How does an antibody hold a surface where greasy side chains, exposed backbone and a cluster of acids sit side by side? Burying the hydrocarbon pays, but every polar group that loses its water needs a new partner. That is the problem at this site on a cysteine-rich CPCC domain-containing protein from Bacillota.

The target sequence: MKYPCPCCGYLTMPVPAAEAIAYICPVCLWENDVFIKSADEPSDENHGMSLNEGRENYNRFGAVHKYELLVPRAPLKEEIPPKSGEFEED

The starting antibody Fv: VH: QVQLVESGGGSVQPGRSLRLSCEASGFTISKDLMHWVRQPPGKGLEWVSSIYGSSSTAAYADSVKGRFTISRDNARNSLYLQMNSLRLEDTAFYYCAKAPSKDKSSGFRIDYWGQGTLVTVSS VL: QSVLTQPPSASGTPGQRVTISCSGSSSIIGILYVYWYQQLPGTAPKLLIYRNNNRPSGVPDRFSGSRSGTSASLAISGLRSEDEADYYCAAKDVFGVPQWVFGTGTKVTVL

The predicted pose of the binder on its target:
Amino acid sequence: MKYPCPCCGYLTMPVPAAEAIAYICPVCLWENDVFIKSADEPSDENHGMSLNEGRENYNRFGAVHKYELLVPRAPLKEEIPPKSGEFEED
Amino acid sequence: QVQLVESGGGSVQPGRSLRLSCEASGFTISKDLMHWVRQPPGKGLEWVSSIYGSSSTAAYADSVKGRFTISRDNARNSLYLQMNSLRLEDTAFYYCAKAPSKDKSSGFRIDYWGQGTLVTVSS
Amino acid sequence: QSVLTQPPSASGTPGQRVTISCSGSSSIIGILYVYWYQQLPGTAPKLLIYRNNNRPSGVPDRFSGSRSGTSASLAISGLRSEDEADYYCAAKDVFGVPQWVFGTGTKVTVL
Repeated sequence: MKYPCPCCGYLTMPVPAAEAIAYICPVCLWENDVFIKSADEPSDENHGMSLNEGRENYNRFGAVHKYELLVPRAPLKEEIPPKSGEFEED
Repeated sequence: QVQLVESGGGSVQPGRSLRLSCEASGFTISKDLMHWVRQPPGKGLEWVSSIYGSSSTAAYADSVKGRFTISRDNARNSLYLQMNSLRLEDTAFYYCAKAPSKDKSSGFRIDYWGQGTLVTVSS
Repeated sequence: QSVLTQPPSASGTPGQRVTISCSGSSSIIGILYVYWYQQLPGTAPKLLIYRNNNRPSGVPDRFSGSRSGTSASLAISGLRSEDEADYYCAAKDVFGVPQWVFGTGTKVTVL
């Protein structure tokens, strides 16, 4: 069973975020930080970036970091969660 | 006191199997990311495998994939390494390790390695 | 699999500064954190530096880490005889579950 990444929301994680120590999401590049207590708290594992900043960067640039050194992959079909209140659709 | 104690090392011929154990005390491994790291005598460190506590989710070095299996028994607070199809190059001290903890308080450090157990593969 | 390359040895006299380089065969060092370990003879490794340049409590400030591009460095200032040890850099390699890569190791000799 796969679990959602806190940053990009895709089902990339093999364990829940509370347990995914040092896991780096291949879709958004967020390194999971089990010690942050809120989405606005700076994450030491992410160079002081907060989760909300990572989410914003992912939405704007396709990764938490700009595309300078590492290129994330697109989510796999099975990593895309179903839409809320709907079953699978084309 | 926090301890990691490896056991199960020994001398075997190529192609044989061994199972290493690591008993942890002074902390609970149930949610920790646990590791095996090896060091051939007189040589450098080589990461072997890691495993998450609540899952069979693990990663392996290319040199051991398909031959070694990491596992844990959270009720016994123990980590295991099943080593099959052993080769001469698997000769090493094998360390059980807990990754250094992230330290938001800056003053806290956890750096726990066992003493190692020697595996010798020779004909 | 990625390789982290270090010089095999470095030396200095007491009080000198010694630096140890760590360079990767992949671009991951350029984004992800580098860690440094000290291994005294006959002992298990000990964490010296985490997240490029942070010292755990109890590590003297004469140990410092830095990173530039795809290379990282450990510096030992005020070299002492007890610093004679093997030193390893490490990084998490690929995405997903961490796959640790240790450097090839550097033996530091105090002359």

Every structure and outcome here comes from prediction, and none is measured. H: and L: mark the antibody's heavy and light chains, each numbered sequentially, and unprefixed residues belong to the target. Each round mutates the best design so far, and only improvements carry forward.

## Round 1: Nonpolar swaps

H:L33V/L:G96P/L:V97I alters H:Leu33, which rests against Ile21, and two CDR-L3 residues: L:Gly96, hydrogen-bonded backbone to backbone with Ile24, and L:Val97, against Tyr23. The predicted effect on binding is strongly unfavorable.

No reliable pose emerges. Proline restricts the backbone and lacks an amide hydrogen, so it may disrupt the pairing with Ile24, though any of the three mutations could contribute.

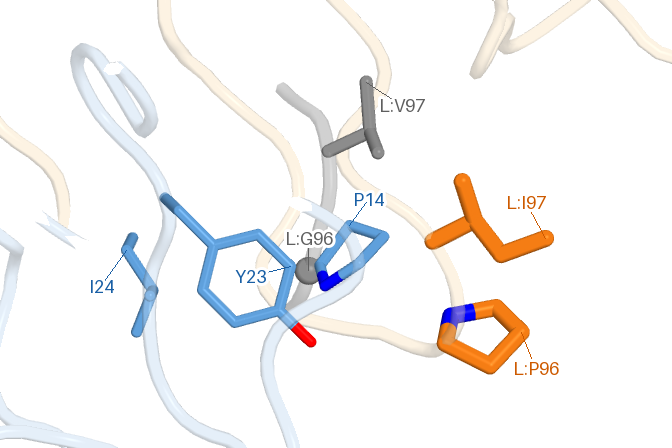
L:G96P/L:V97I near Tyr23 and Ile24, with old side chains gray, new ones orange and target residues blue. Dashes in these pictures mark polar contacts in a single prediction; the text counts only contacts that most of the models share.

## Round 2: Two shorter side chains

H:Y52V/L:K92A trims H:Tyr52, which covers Val15, Ala20 and Ile21 and hydrogen-bonds to the Ile21 backbone, and L:Lys92, which forms a salt bridge with Glu31. This sequence is predicted to bind far more loosely.

The antibody cannot be placed with confidence. Valine has neither tyrosine's reach nor its hydroxyl, and alanine has no charge, so either loss might be responsible.

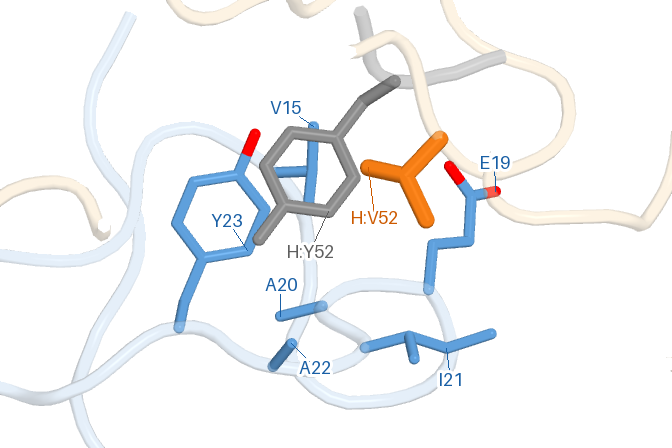
H:Y52V beside Val15, Ala20 and Ile21.

## Round 3: A ring and two charge changes

In H:L33F/L:S27R/L:R51Q, the original leucine touches Ile21, the serine grazes Leu69, and the CDR-L2 arginine forms salt bridges with Asp44 and Glu45. For modelled binding, the combination is highly detrimental.

There is no trustworthy pose to inspect. Neutral glutamine plausibly leaves the two acids without a countercharge, although the other mutations cannot be cleared.

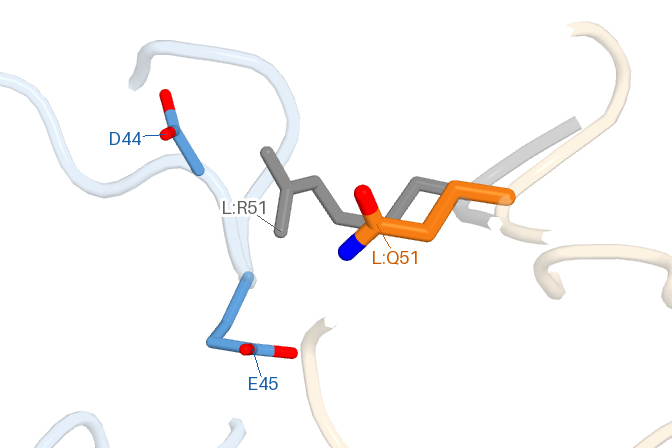
L:R51Q beside Asp44 and Glu45.

## Round 4: CDR-H2 and CDR-H3

H:S54Y/H:F108N/H:R109G replaces a serine hydrogen-bonded to Glu19 and two CDR-H3 residues with no lasting target contact. The computed effect on binding is favorable, and this becomes the best design so far.

H:Asn108 nestles against Ala22 and Glu45 and hydrogen-bonds to Glu31 and Glu45. An amide can donate to carboxylates where a phenyl ring cannot, which may explain the gain. That contribution is not isolated: H:Tyr54 also trades the Glu19 hydrogen bond for packing, and H:Gly109, still off the target, could reshape the loop.

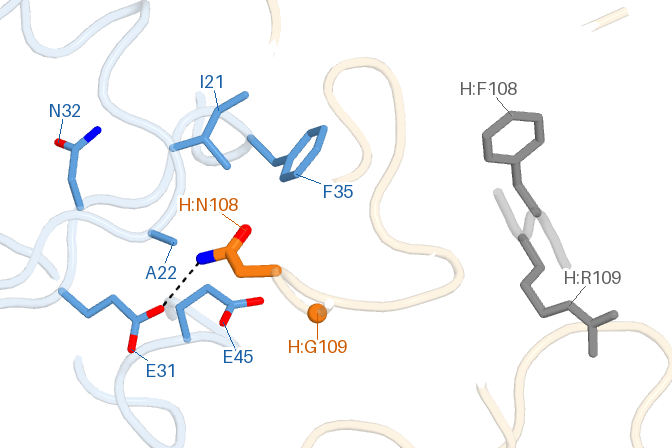
H:F108N/H:R109G near Ala22, Glu31 and Glu45.

## Round 5: Glutamine, glycine and proline

H:T57Q/H:D103G/L:R51P changes a threonine resting on Pro14, an aspartate brushing Phe35, and the arginine paired with Asp44 and Glu45. The resulting sequence is expected to bind much more loosely.

Its pose is too uncertain to read. Proline removes the positive charge and may bend CDR-L2, while glycine may slacken CDR-H3.

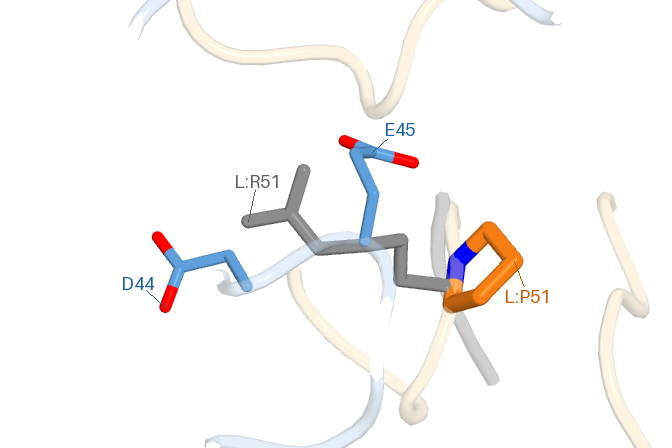
L:R51P beside Asp44 and Glu45.

## Round 6: Serine and arginine

H:Y54S/L:K92R reverts the tyrosine lying against Glu19 and replaces the lysine that bonds to Glu31 and the Ala22 backbone. For predicted binding, the pair is beneficial, and both mutations carry forward.

H:Ser54 recovers its hydrogen bond to Glu19. L:Arg92 keeps the Ala22 bond and leans on Ile24 but gives up the salt bridge, while L:Val94 now meets Leu70. With H:Asn108 available to Glu31, extra packing may be worth more than that bridge, though the serine could also account for the gain.

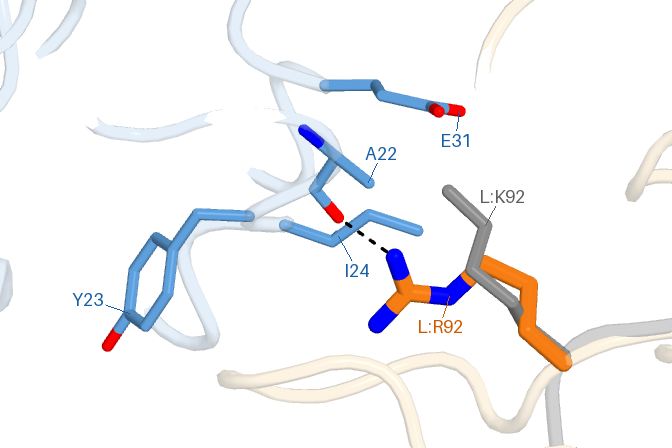
L:K92R among Ala22, Ile24 and Glu31.

## Round 7: Two light-chain arginines

L:R51N/L:R92I exchanges one arginine facing Asp44 and Glu45 and another touching Ala22 and Ile24. The modelled effect on binding is strongly unfavorable.

L:Asn51 hardly reaches the acids, and L:Ile92 keeps only the Ile24 contact. H:Tyr52 also loses contacts with Val15, Ala20 and the Ile21 backbone. Removing two polar anchors probably unsettles the wider interface.

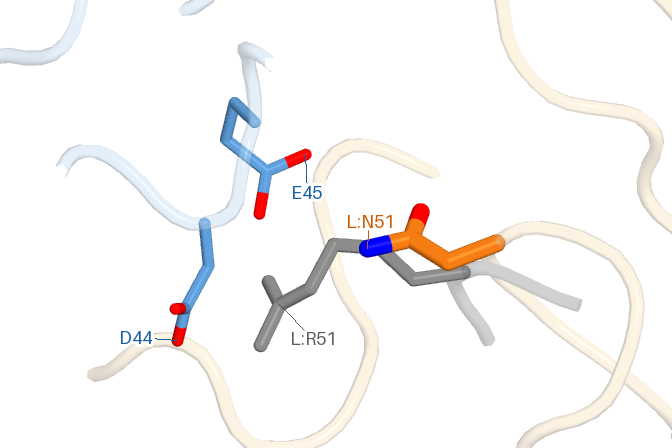
L:R51N beside Asp44 and Glu45.

## Round 8: Bulk in both CDR3 loops

H:K104Y/L:G96L/L:V97M replaces a lysine that lies on Phe35 and pairs with Asp44, the glycine bonded to Ile24, and the valine on Tyr23. This sequence is predicted to bind about as tightly, so it is not kept.

H:Tyr104 retains Phe35 and hydrogen-bonds to Asp33, and L:Met97 spans Tyr23 and Ile24. However, L:Leu96 loses the backbone bond and H:Tyr52 lets go of Ile21. Gains and losses appear to cancel.

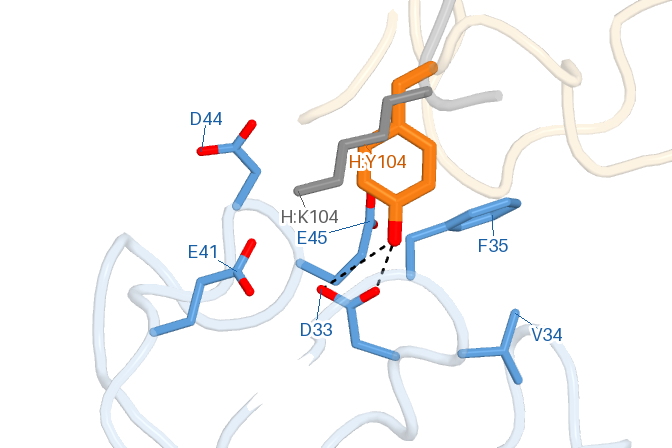
H:K104Y near Asp33, Phe35 and Asp44.

## Round 9: One ring in, one ring out

H:L33F/H:S54G/L:Y33A changes the leucine on Ile21, the serine bonded to Glu19, and L:Tyr33. That CDR-L1 tyrosine lies against Glu45 and His47, hydrogen-bonding to the His47 side chain and the backbones of Asp44 and His47. For computed binding, the set is severely detrimental.

H:Phe33 still touches Ile21, but H:Gly54 and L:Ala33 lose hold of the target, and H:Asn108 loses its Glu31 bond. The tyrosine's network is probably the costliest casualty.

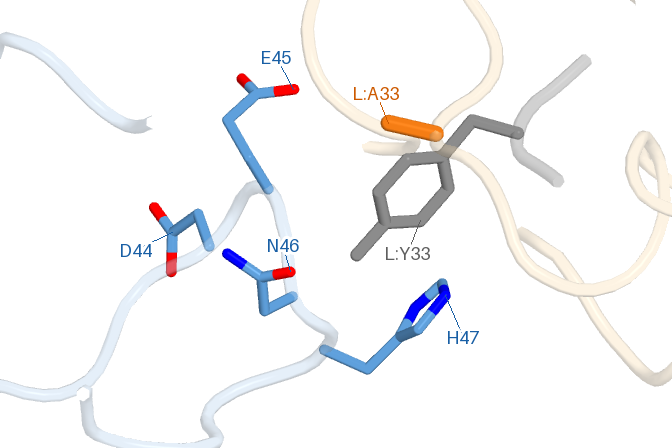
L:Y33A beside Asp44, Glu45 and His47.

## Round 10: Tyrosine, serine and aspartate

H:T57Y/H:K104S/L:P98D alters the threonine on Pro14, the lysine at Phe35 and Asp44, and a proline against Ala22. The predicted effect on binding is unfavorable.

H:Tyr57 stays on Pro14, and H:Ser104 keeps Phe35 without the salt bridge. L:Asp98 shifts to Tyr23, while H:Tyr52 loses Pro14 and Ile21. A carboxylate may be a poor substitute for a rigid, nonpolar ring near this acidic surface.

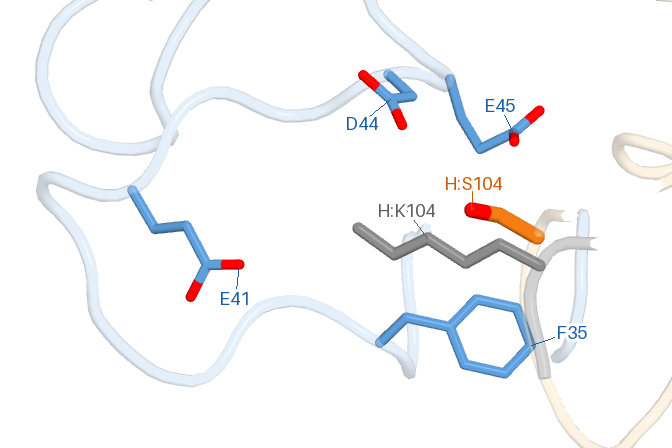
H:K104S near Phe35, Asp44 and Glu45.

## Round 11: Tyrosine, serine and proline

H:T57Y/H:K104S/L:V97P repeats the heavy-chain mutations facing Pro14, Phe35 and Asp44, this time also replacing the valine on Tyr23. The sequence is predicted to bind more tightly and becomes the best design so far.

H:Tyr57 rests on Pro14, L:Pro97 rests on Tyr23, and H:Ser104 touches Phe35 and hydrogen-bonds to Asp44. H:Tyr52 loses Pro14 but keeps Ile21. Only CDR-L3 differs from round 10, so the reversal comes from keeping L:Pro98, adding L:Pro97, or both. Adjacent prolines may hold the loop in its bound shape.

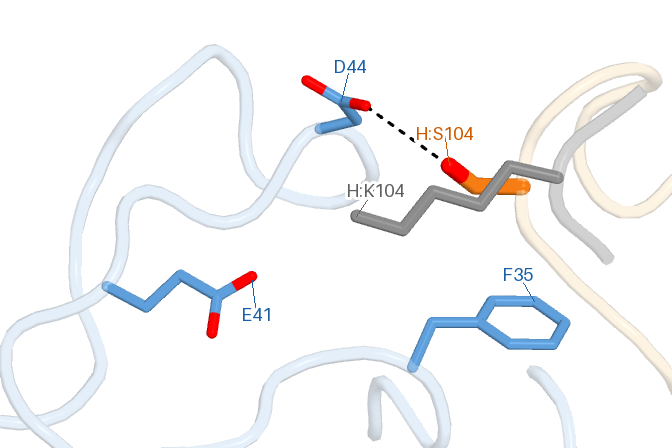
H:K104S near Phe35, Glu41 and Asp44.

## Round 12: Two serines and an arginine

H:S54A/H:S56F/L:R51K changes the serine bonded to Glu19, another skimming Pro14 and Val15, and the arginine bridging Asp44 and Glu45. For modelled binding, this is highly detrimental.

H:Ala54 still contacts Glu19, which H:Phe56 only grazes. L:Lys51 pairs with Glu45 alone, and H:Ser104 loses its Asp44 bond. Positive charge may not be enough here, since arginine's broad guanidinium can span two acids more readily than lysine's amine.

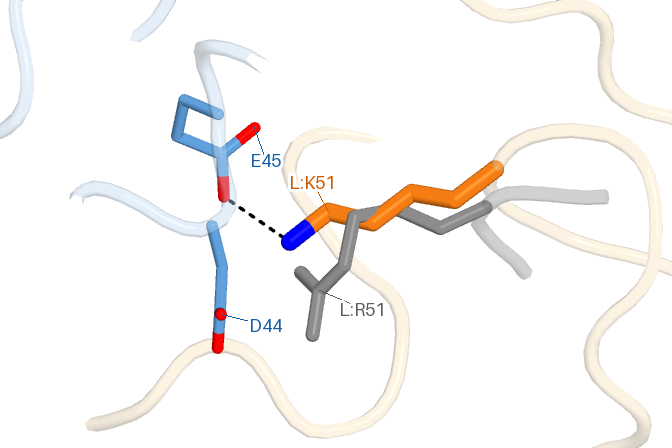
L:R51K beside Asp44 and Glu45.

## Round 13: Two tryptophans

L:Y33W/L:D93N/L:G96W replaces the tyrosine at Asp44, Glu45 and His47, an aspartate with no regular contact, and the glycine paired with Ile24. The computed effect on binding is strongly unfavorable.

L:Trp33 preserves the packing but swaps tyrosine's hydrogen bonds for one to the Glu45 backbone, and L:Asn93 stays clear of the target. L:Trp96 bonds to the Ile24 backbone and spreads over Tyr23 through Pro26 and Leu29, yet H:Tyr52 loses Ala20 and Ile21. The added bulk may buy local contact at the expense of overall fit.

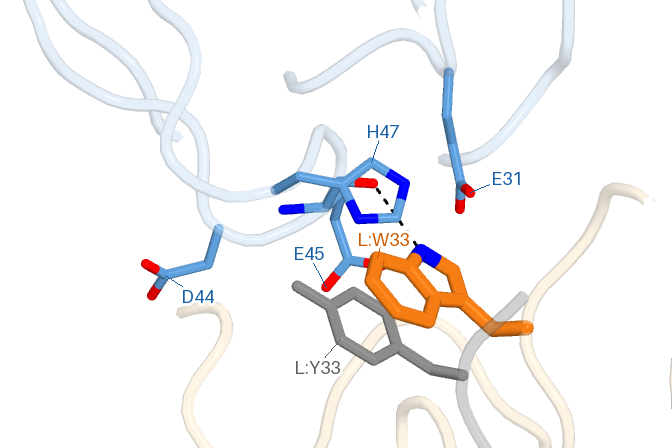
L:Y33W beside Asp44, Glu45 and His47.

## Round 14: Polar residues in CDR-L3

H:K102R/L:G96H/L:P97S changes a lysine brushing Phe35, the glycine bonded to Ile24, and the proline on Tyr23. Predicted tightness is essentially unchanged, and the sequence is set aside.

H:Arg102 remains peripheral and L:His96 makes no lasting contact. L:Ser97 keeps Tyr23 and hydrogen-bonds to the Ile24 backbone, perhaps standing in for the glycine's lost bond.

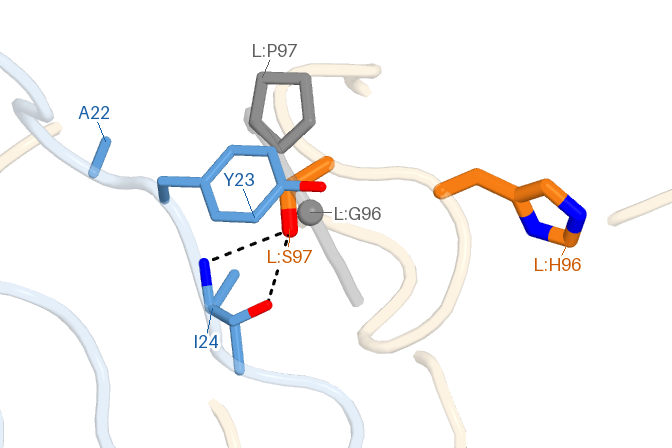
L:G96H/L:P97S near Ala22, Tyr23 and Ile24.

## Round 15: Arginine and small hydroxyls

H:Y57R/H:S104T/L:G96S replaces the tyrosine on Pro14, the serine at Phe35 and Asp44, and the glycine paired with Ile24. For predicted binding, the trio is severely detrimental.

H:Arg57 lies on Pro14 and Val15 and bonds to the Met1 and Pro14 backbones. However, H:Thr104 and L:Ser96 disengage, L:Phe95 leaves Pro26 and Leu29, and L:Pro98 leaves Ala22. The lost CDR-L3 packing likely outweighs the arginine's new bonds.

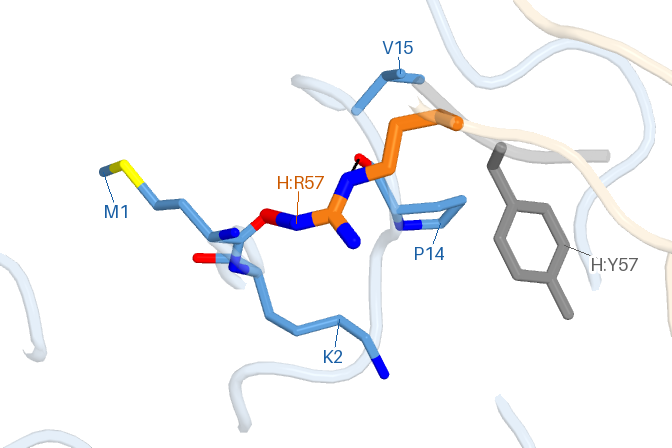
H:Y57R near Met1, Pro14 and Val15.

## Round 16: CDR-H1

H:T28S/H:I29L changes two residues that have no persistent contact with the target. The modelled effect on binding is neutral, and neither is kept.

The replacements do not engage the target either, which probably explains the indifference.

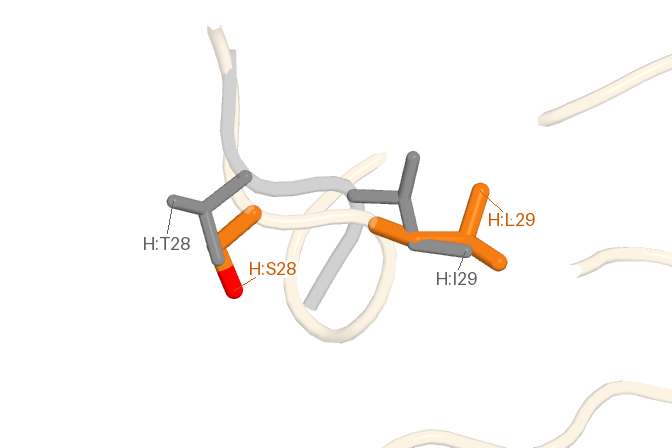
H:T28S/H:I29L, with no target residue close enough to show.

## The resulting design

The overall best is the round 11 design, predicted to bind far better than the start. It carries H:T57Y/H:K104S/H:F108N/H:R109G/L:K92R/L:V97P.

Its sequence: VH: QVQLVESGGGSVQPGRSLRLSCEASGFTISKDLMHWVRQPPGKGLEWVSSIYGSSSYAAYADSVKGRFTISRDNARNSLYLQMNSLRLEDTAFYYCAKAPSKDSSSGNGIDYWGQGTLVTVSS VL: QSVLTQPPSASGTPGQRVTISCSGSSSIIGILYVYWYQQLPGTAPKLLIYRNNNRPSGVPDRFSGSRSGTSASLAISGLRSEDEADYYCAARDVFGPPQWVFGTGTKVTVL

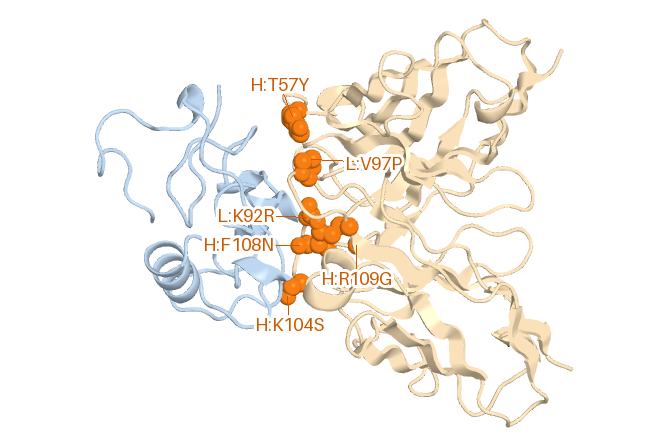
The final complex, with the target pale blue, the antibody pale orange and side chains that differ from the start as orange spheres.

Because mutations always arrive in groups, the preferences of single positions are inferences. Around Glu31, Asp44, Glu45 and His47, the predictions favor well-placed hydrogen-bond donors: L:Arg51 across the acid pair, L:Tyr33 against the His47 loop, and H:Asn108 between the glutamates, with H:Ser104 in support.

Along the more hydrophobic stretch, they favor H:Leu33 and H:Tyr52 around Ile21, L:Arg92 at Ala22 and Ile24, and aromatic L:Phe95 over Pro26, Leu29 and Leu70. A compact run of L:Gly96, L:Pro97 and L:Pro98 follows the target from Ile24 back to Ala22. That glycine can be replaced when a changed neighbor picks up Ile24, but no such variant comes out ahead.

The predictions argue against replacing L:Arg51 or L:Tyr33, even with lookalikes such as lysine and tryptophan. More tentatively, they discourage resizing H:Leu33, shrinking H:Tyr52, putting an acid in place of L:Pro98, and adding bulk that wins contacts for one loop while pulling another off the target.